# A minibinder against 2-amino-4-hydroxy-6-hydroxymethyldihydropteridine diphosphokinase

The target was 2-amino-4-hydroxy-6-hydroxymethyldihydropteridine diphosphokinase from Actinomycetes.

Target sequence: MTDRAPENPAGTADSAVSAVPAVLAFGSNLPGALSGPEEQIRRAAEALAAVDGVVPVSASAMFATPPWGVTDQDEFRNCVLTIRTTLDPLTLLHHCQDLEQAARRVRARHWGPRTLDIDIIDYAGIRSDGRWGEELILPHPWAHQRPFVLVPWLDADPHAVLDGRPVREWLTVCEGQEAGAAGTAEGIRVLPDVRWAP

Starting binder sequence: MTEAELERLVQEAFEELLREMAERRGMSVEEFERFVEESEIGEEFDELVDQTFDSVRKAGGNLGRVRRLFEKAKKLLDRLD

The two are predicted to dock like this:
Amino acid sequence: MTDRAPENPAGTADSAVSAVPAVLAFGSNLPGALSGPEEQIRRAAEALAAVDGVVPVSASAMFATPPWGVTDQDEFRNCVLTIRTTLDPLTLLHHCQDLEQAARRVRARHWGPRTLDIDIIDYAGIRSDGRWGEELILPHPWAHQRPFVLVPWLDADPHAVLDGRPVREWLTVCEGQEAGAAGTAEGIRVLPDVRWAP
Amino acid sequence: MTEAELERLVQEAFEELLREMAERRGMSVEEFERFVEESEIGEEFDELVDQTFDSVRKAGGNLGRVRRLFEKAKKLLDRLD
């Protein structure tokens, strides 16, 4: 096949008309009823998929993960959506931020971390070179240390690659870290009956 | 410092800030939080808090950026005086 459309999407990612692959990670620890965090994710994913220039490609199952960071938070729900998009990285980021902000009214702690996070994990394999300053760093600076991103990402795409290395290999590095560290896959469970994907 | 440790420090810093401001105004922390929430700066303060945690969670934990955003949030609260 000699069609040049797929030849270098990373090198033309700033083209407004070109669709490129991107990976989004959703997380929520919204307290409350049985489906609180899953519903928060489902609504956000639905709204994001409705954005012009965003086309869902594949989705992971929903996963439950132990709390991280602020230690008195509820258990998290985590999942990954892969997309193709014509939106540039900052425009995509701002849509994600708008959805996070719309959900923030239901915080676990007043003036604490949001209960909903939507992260751009990878965008066409691009590495930041300072062009978006501190607002956006690509690939996501922590993803390689986050089993709660890597596990669902592998579920959505067994051949996933992050920063030139298979995600499976990144996950192996995480599993070599000390027991009890927040960067391990221990306690991550699949929730096969939860439907969330657009 | 780990991402988790930095996030906890940011949370503690905000909690301490709000406690100090509430005490200065003779309010409970809960009363002061509601006061901020309902004020003209409430939405802007929410955004600065979100950006500060995003600097940890999404942007690599740049301490300079975290500090600058926290100071902006603190200055914003001072406008209620």

All structures and binding effects described here were computed, and none was measured.

## Round 1: F53->R

When introduced into the starting binder, F53->R had no clear effect on predicted binding. F53, on helix 3, had rested against the target's G112 and P113. The arginine packed on target W111 and hydrogen-bonded to the G112 backbone, but brought positive charge close to R107 and R114. The pose also shifted, costing helix 1 its contacts with target V70 and R109. Gains and losses may have cancelled, and the starting design remained the baseline.

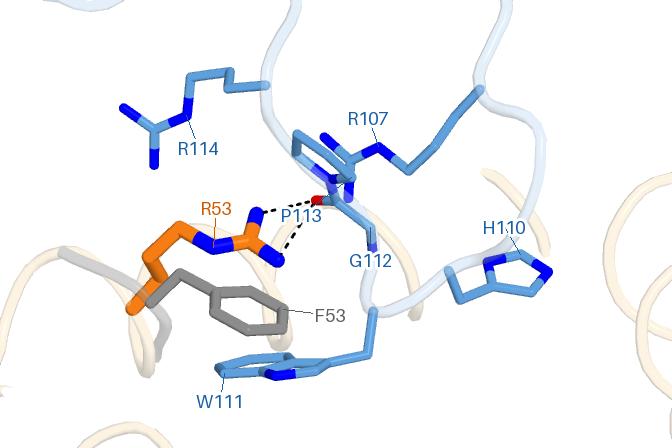
F53->R near target R107, W111, G112, P113 and R114, with the old side chain gray, the new one orange and target residues blue. Each close-up shows one of several predicted models, with close polar atoms joined by dashes; only those that persist from model to model count as bonds in the text.

## Round 2: L18->A

With L18->A, predicted binding improved greatly. Both leucine and alanine at this helix 1 position touched target W111, but with the smaller residue the binder's F14, L17 and F32 reached the indole too. My reading is that leucine had been occupying room the tryptophan could use to settle into a hydrophobic pocket. Some packing was lost, including that of binder E7 and Q11 on target V70. This design became the baseline.

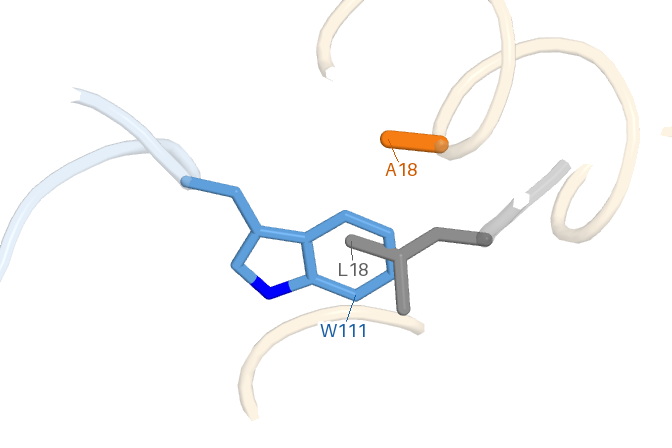
L18->A beside target W111.

## Round 3: V29->I and V49->D

Once the binder took on V29->I and V49->D, its predicted engagement was severely impaired. On helix 2, I29 did not keep valine's contact with target H110. On helix 3, D49 traded packing on target W111 for a salt bridge to R104 and a hydrogen bond to the G112 backbone. Binder L17 also lost W111. A carboxylate at the edge of the tryptophan pocket was the likelier culprit, though this pair could not establish that. Neither replacement was kept.

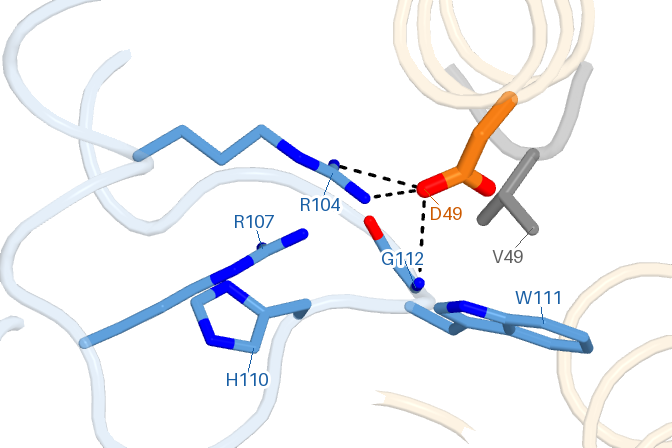
V49->D among target R104, R107, H110, W111 and G112.

## Round 4: E3->D and A18->L

E3->D and A18->L were tried together, and binding dropped sharply, per the model. No reliable pose emerged, so there were no new contacts to read. In the baseline, E3 on helix 1 packed on target W142 and paired with R146, which a shorter aspartate might struggle to reach. Restoring L18 undid the previous gain, but the starting design had docked with that leucine, so D3 probably added harm of its own. The baseline stood.

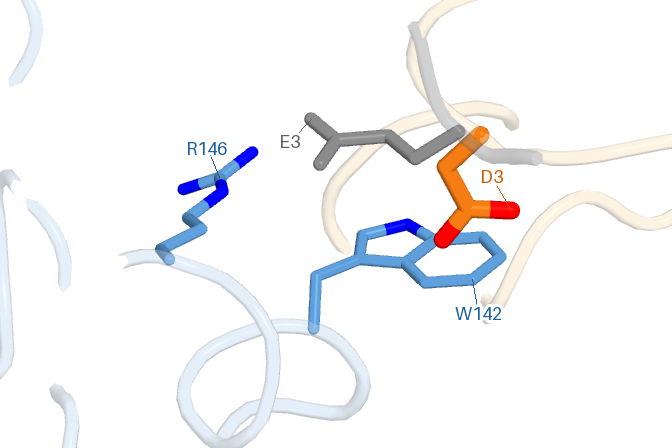
E3->D near target W142 and R146, with the variant laid onto the earlier design's pose.

## Round 5: F53->Y and A59->N

F53->Y and A59->N on the binder put predicted binding above the baseline. Tyrosine preserved the ring's packing on target G112 and P113 and added a hydrogen bond to the W111 backbone. In the loop after helix 3, A59 had only grazed the target, whereas asparagine hydrogen-bonded to the backbone of target E134 and E135. Binder D46 and K58 also gained salt bridges, to target R105 and D117 respectively. Either replacement could have supplied the benefit, and both were carried forward.

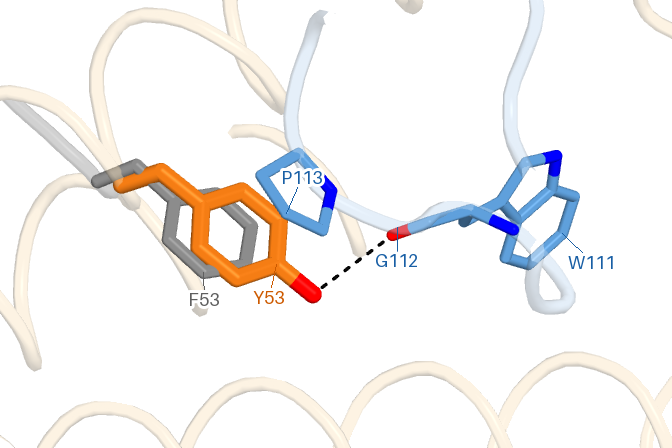
F53->Y against target W111, G112 and P113.

## Round 6: D50->T

Introducing D50->T impaired predicted binding. From the middle of helix 3, D50 had formed salt bridges with the target's R105, R107 and R114. Threonine still hydrogen-bonded to R107 and R114 but offered no countercharge, and the neighbouring bridge from binder D54 to target R114 disappeared as well. Such a dense cluster of arginines seems to need an acid here, so D50 stayed.

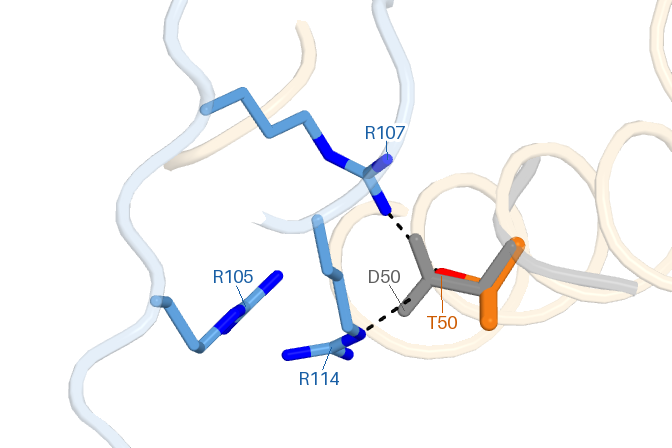
D50->T facing target R105, R107 and R114.

## Round 7: E15->S and V29->I

With E15->S and V29->I, modelled binding held steady. Serine gave up the helix 1 salt bridge to target R109 and only brushed H110. This time I29 packed on target H110 as valine had, although binder E30 lost its contact there. The R109 bridge thus looked dispensable, and the tolerance of I29 pointed further toward D49 as the trouble in round 3. The baseline was unchanged.

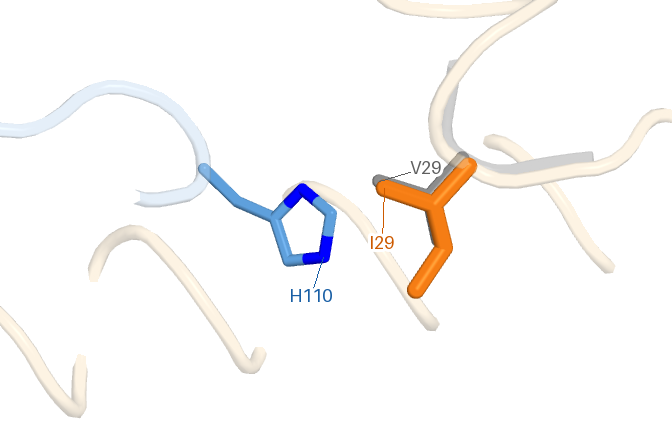
V29->I beside target H110.

## Round 8: N59->L

When the binder took on N59->L, its predicted engagement was enhanced. Asparagine's hydrogen bonds to the target backbone gave way to leucine packing on target E134, L136 and I137. Nearby, binder N62 gained a hydrogen bond to E134 while binder R65 lost its salt bridge to it. Covering the nonpolar L136 and I137 was probably worth more than surface hydrogen bonds that must compete with water. L59 joined the baseline.

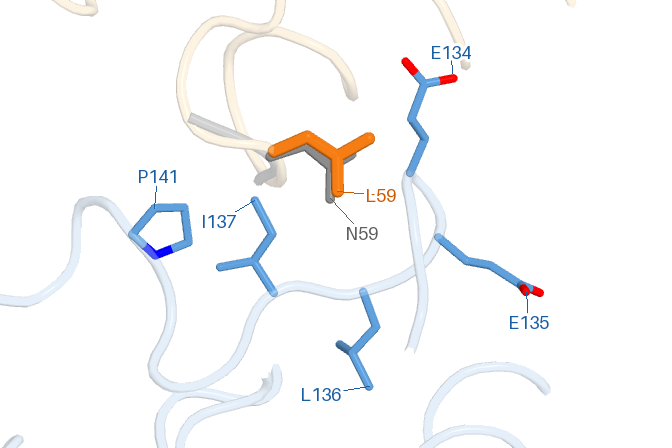
N59->L beside the target loop of E134, E135, L136 and I137, with P141 also drawn.

## Round 9: V49->S

V49->S was tried, and binding held level, per the model. Valine had packed on target R107 and W111, while serine made no persistent contact. Binder D46 and D50 each lost an interaction with R107, but binder V36 now reached W111, perhaps compensating. A small neutral residue was evidently acceptable at the pocket's edge, though with no gain V49 was retained.

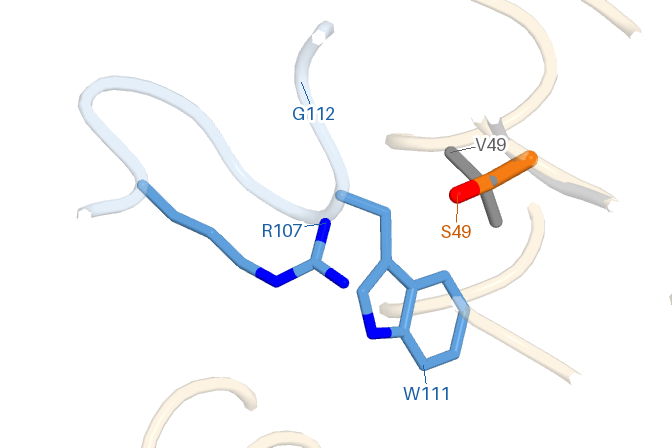
V49->S near target R107, W111 and G112.

## Round 10: V56->I

V56->I on the binder left predicted binding flat against the baseline. This helix 3 residue hydrogen-bonded to target W142 through its main chain, which isoleucine did equally well. The extra methyl group found no new partner, and the replacement was not adopted.

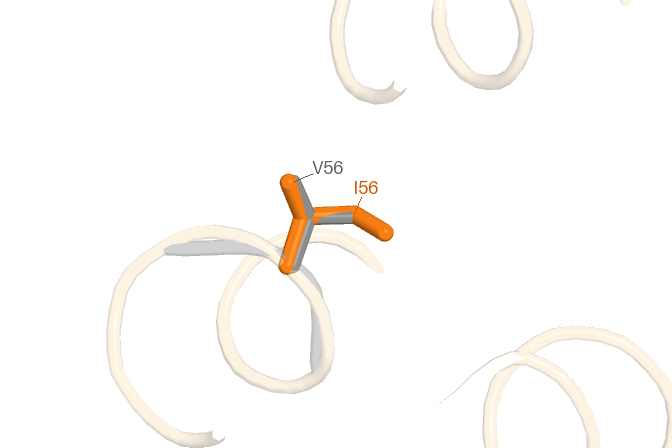
V56->I, with no target residue close enough to be drawn.

## Round 11: V49->L and Y53->R

Introduced together, V49->L and Y53->R impaired predicted binding. L49 kept packing on target W111 but lost R107. R53 hydrogen-bonded to the target backbone at W111 and G112 and touched P113, yet again sat close to the like-charged R107. Helix 1 lost its contacts with target R109, and binder L17 slipped off W111. Repulsion, extra bulk beside the pocket or the loss of the tyrosine ring could each have contributed; arginine had been neutral in round 1, though against phenylalanine in another background. Both replacements were dropped.

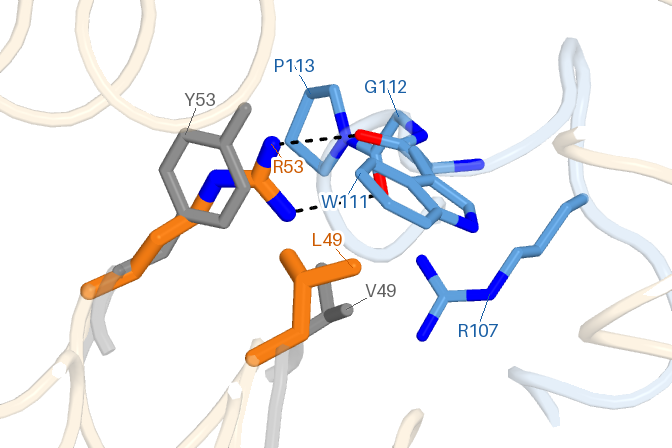
Y53->R and V49->L around target R107, W111, G112 and P113.

## Round 12: V49->F and R57->K

With V49->F and R57->K, predicted binding weakened. F49 packed on target W111 and G112 but no longer on R107, and binder E30 and E33 lost contacts with target H110 and the W111 backbone, respectively. Further along helix 3, K57 kept arginine's salt bridge to target D117 and its main-chain hydrogen bonds, losing only the packing on P113. I suspected that the large ring had crowded the W111 loop, but the pair did not separate the effects. The baseline was retained.

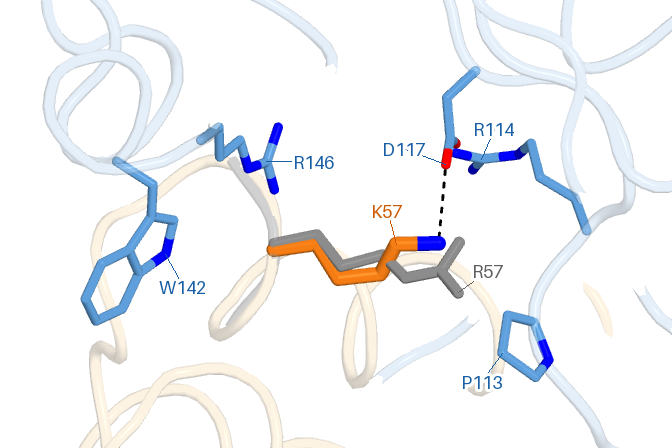
R57->K among target P113, R114, D117, W142 and R146.

## Round 13: E3->Y and E15->Q

After the binder took on E3->Y and E15->Q, its predicted engagement was impaired. Y3 lay against target W68, W142 and R146 but could not form glutamate's salt bridge to R146. Q15 lost the bridge to target R109 and only skimmed H110. Since losing that bridge had been tolerated in round 7, the missing charge at position 3 was the more plausible cause. Neither replacement went forward.

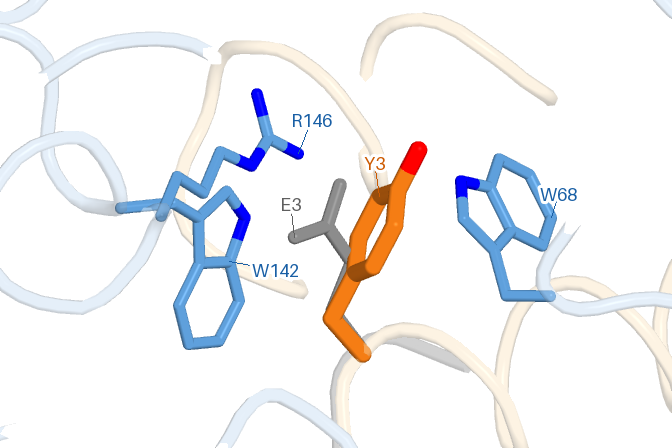
E3->Y beside target W68, W142 and R146.

## Round 14: A4->P

A4->P was tried, and modelled binding stayed about the same. Proline packed on target W68 just as alanine had. It often disrupts helices, but is usually accommodated in the first turn, which probably explains the tolerance at the start of helix 1. The baseline kept A4.

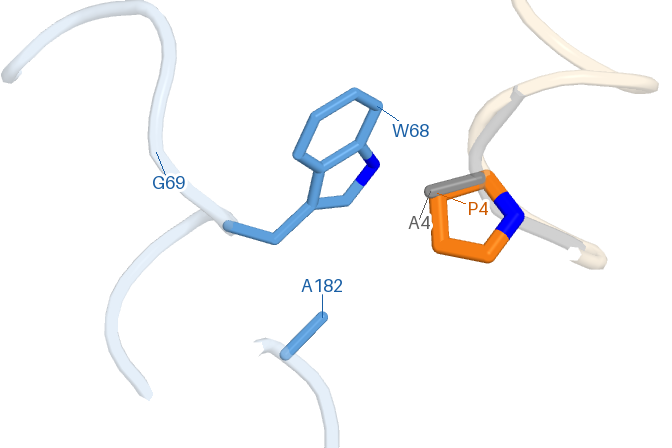
A4->P near target W68, G69 and A182.

## Round 15: R57->V

R57->V on the binder left predicted binding level with the baseline. Valine gave up both the salt bridge to target D117 and the packing on P113, while the main-chain hydrogen bonds to H140 and R146 survived. The backbone therefore seemed to matter more than the side chain, perhaps because binder K58 also paired with D117. This made F49 the stronger suspect in round 12. R57 stayed in place.

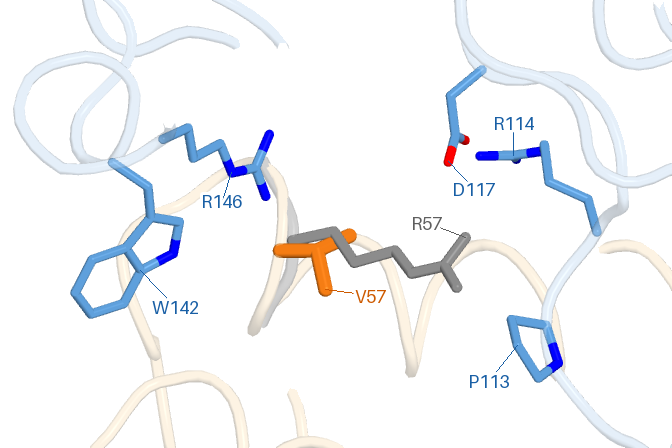
R57->V among target P113, R114, D117, W142 and R146.

## Round 16: E3->K and F45->Y

When introduced into the binder, E3->K and F45->Y severely impaired predicted binding. The model could not place the variant with confidence, so any explanation rests on the old contacts. Lysine would put a positive charge where E3 had paired with target R146. Tyrosine would add a hydroxyl where F45, on helix 3, had packed against target W111. Either or both could have been disruptive, and the pair was discarded.

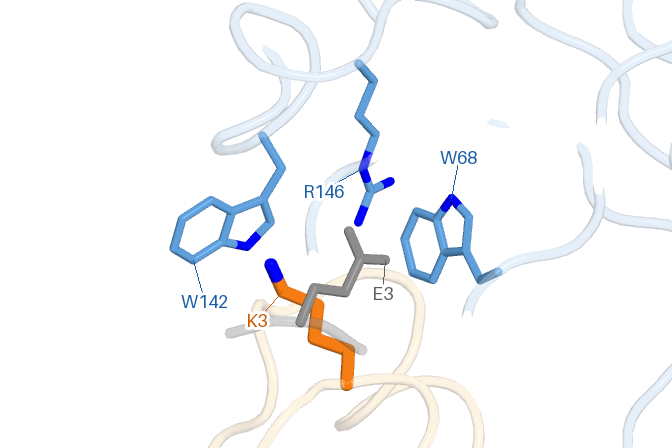
E3->K near target W68, W142 and R146.

## Round 17: E43->D and L59->D

With E43->D and L59->D, predicted binding weakened greatly. The shorter D43, early in helix 3, no longer bridged to target R105. D59 made only glancing contacts where leucine had packed on target E134, L136 and I137, and binder N62 lost its hydrogen bond to E134. An acid is a poor chemical match for a patch of nonpolar residues and glutamates, although the lost R105 bridge may share the blame. The baseline did not change.

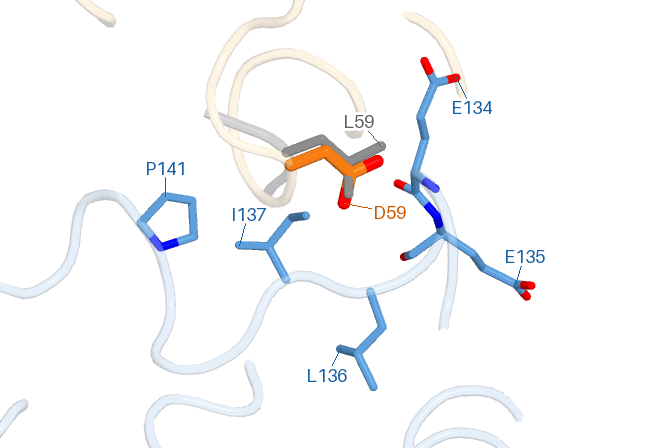
L59->D beside target E134, E135, L136, I137 and P141.

## Round 18: K58->A

When the binder took on K58->A, its predicted engagement was reduced. From the end of helix 3, K58 had formed salt bridges with target E100, D117 and D119, while alanine scarcely reached I137, H140 and P141. Removing the lysine also removed a like-charge approach to target R114, but that relief apparently did not make up for leaving the acidic cluster without its partner. K58 was kept.

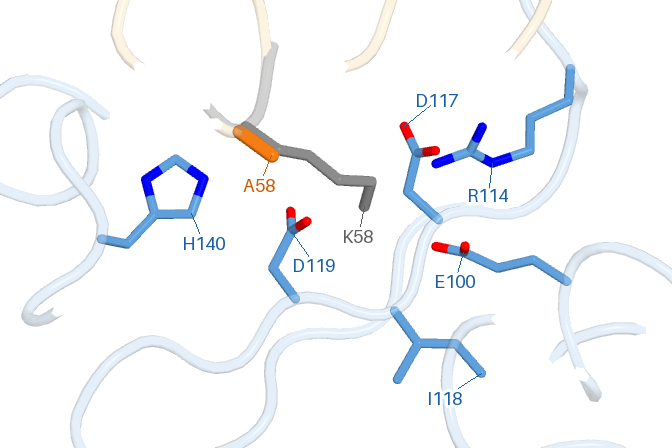
K58->A near target E100, R114, D117, I118, D119 and H140.

## The best design

The best design was the baseline set in round 8, which differed from the start by L18->A, F53->Y and A59->L. It was predicted to bind far better than the starting design, with a confidently modelled interface.

Final binder sequence: MTEAELERLVQEAFEELAREMAERRGMSVEEFERFVEESEIGEEFDELVDQTYDSVRKLGGNLGRVRRLFEKAKKLLDRLD

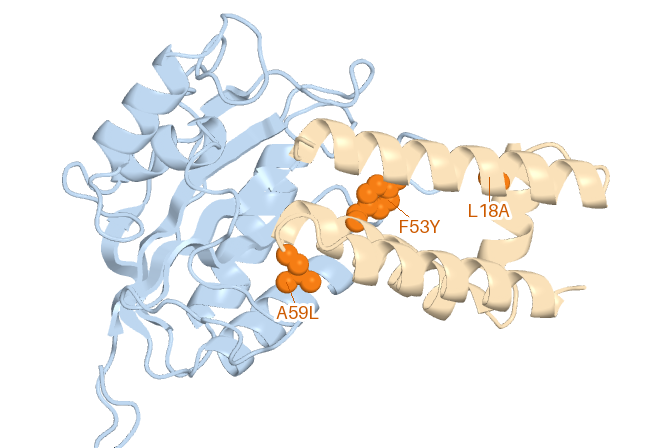
The whole final complex, with the target pale blue, the binder pale orange and the side chains that differ from the start as orange spheres.

## What this target wants from a binder

Above all, the predictions favored a roomy hydrophobic pocket for target W111, lined by binder F14, L17, F32 and F45, with a small alanine at position 18. At the pocket's edge, position 49 accepted valine or serine; aspartate, leucine and phenylalanine appeared only in poorer designs, each alongside another replacement. Y53 suited the adjoining target loop, packing on G112 and P113 and bonding to the W111 backbone, though its benefit was never isolated.

They also favored matched charges along helix 3: an acid at binder position 50 for target R105, R107 and R114, supported by E43 and D46, and lysine at 58 for target E100, D117 and D119. Just beyond, leucine at 59 was preferred for covering target L136 and I137. Glutamate at binder position 3, facing target R146, looked worth keeping, since every design that replaced it fared worse, albeit always with a second change.

Binder positions 4, 15, 29, 56 and 57 tolerated some variation, with 56 and 57 apparently contributing mainly through the backbone. The predictions argued against crowding the W111 pocket and against neutralizing D50 or K58, and, less directly, against placing an acid at 49 or 59.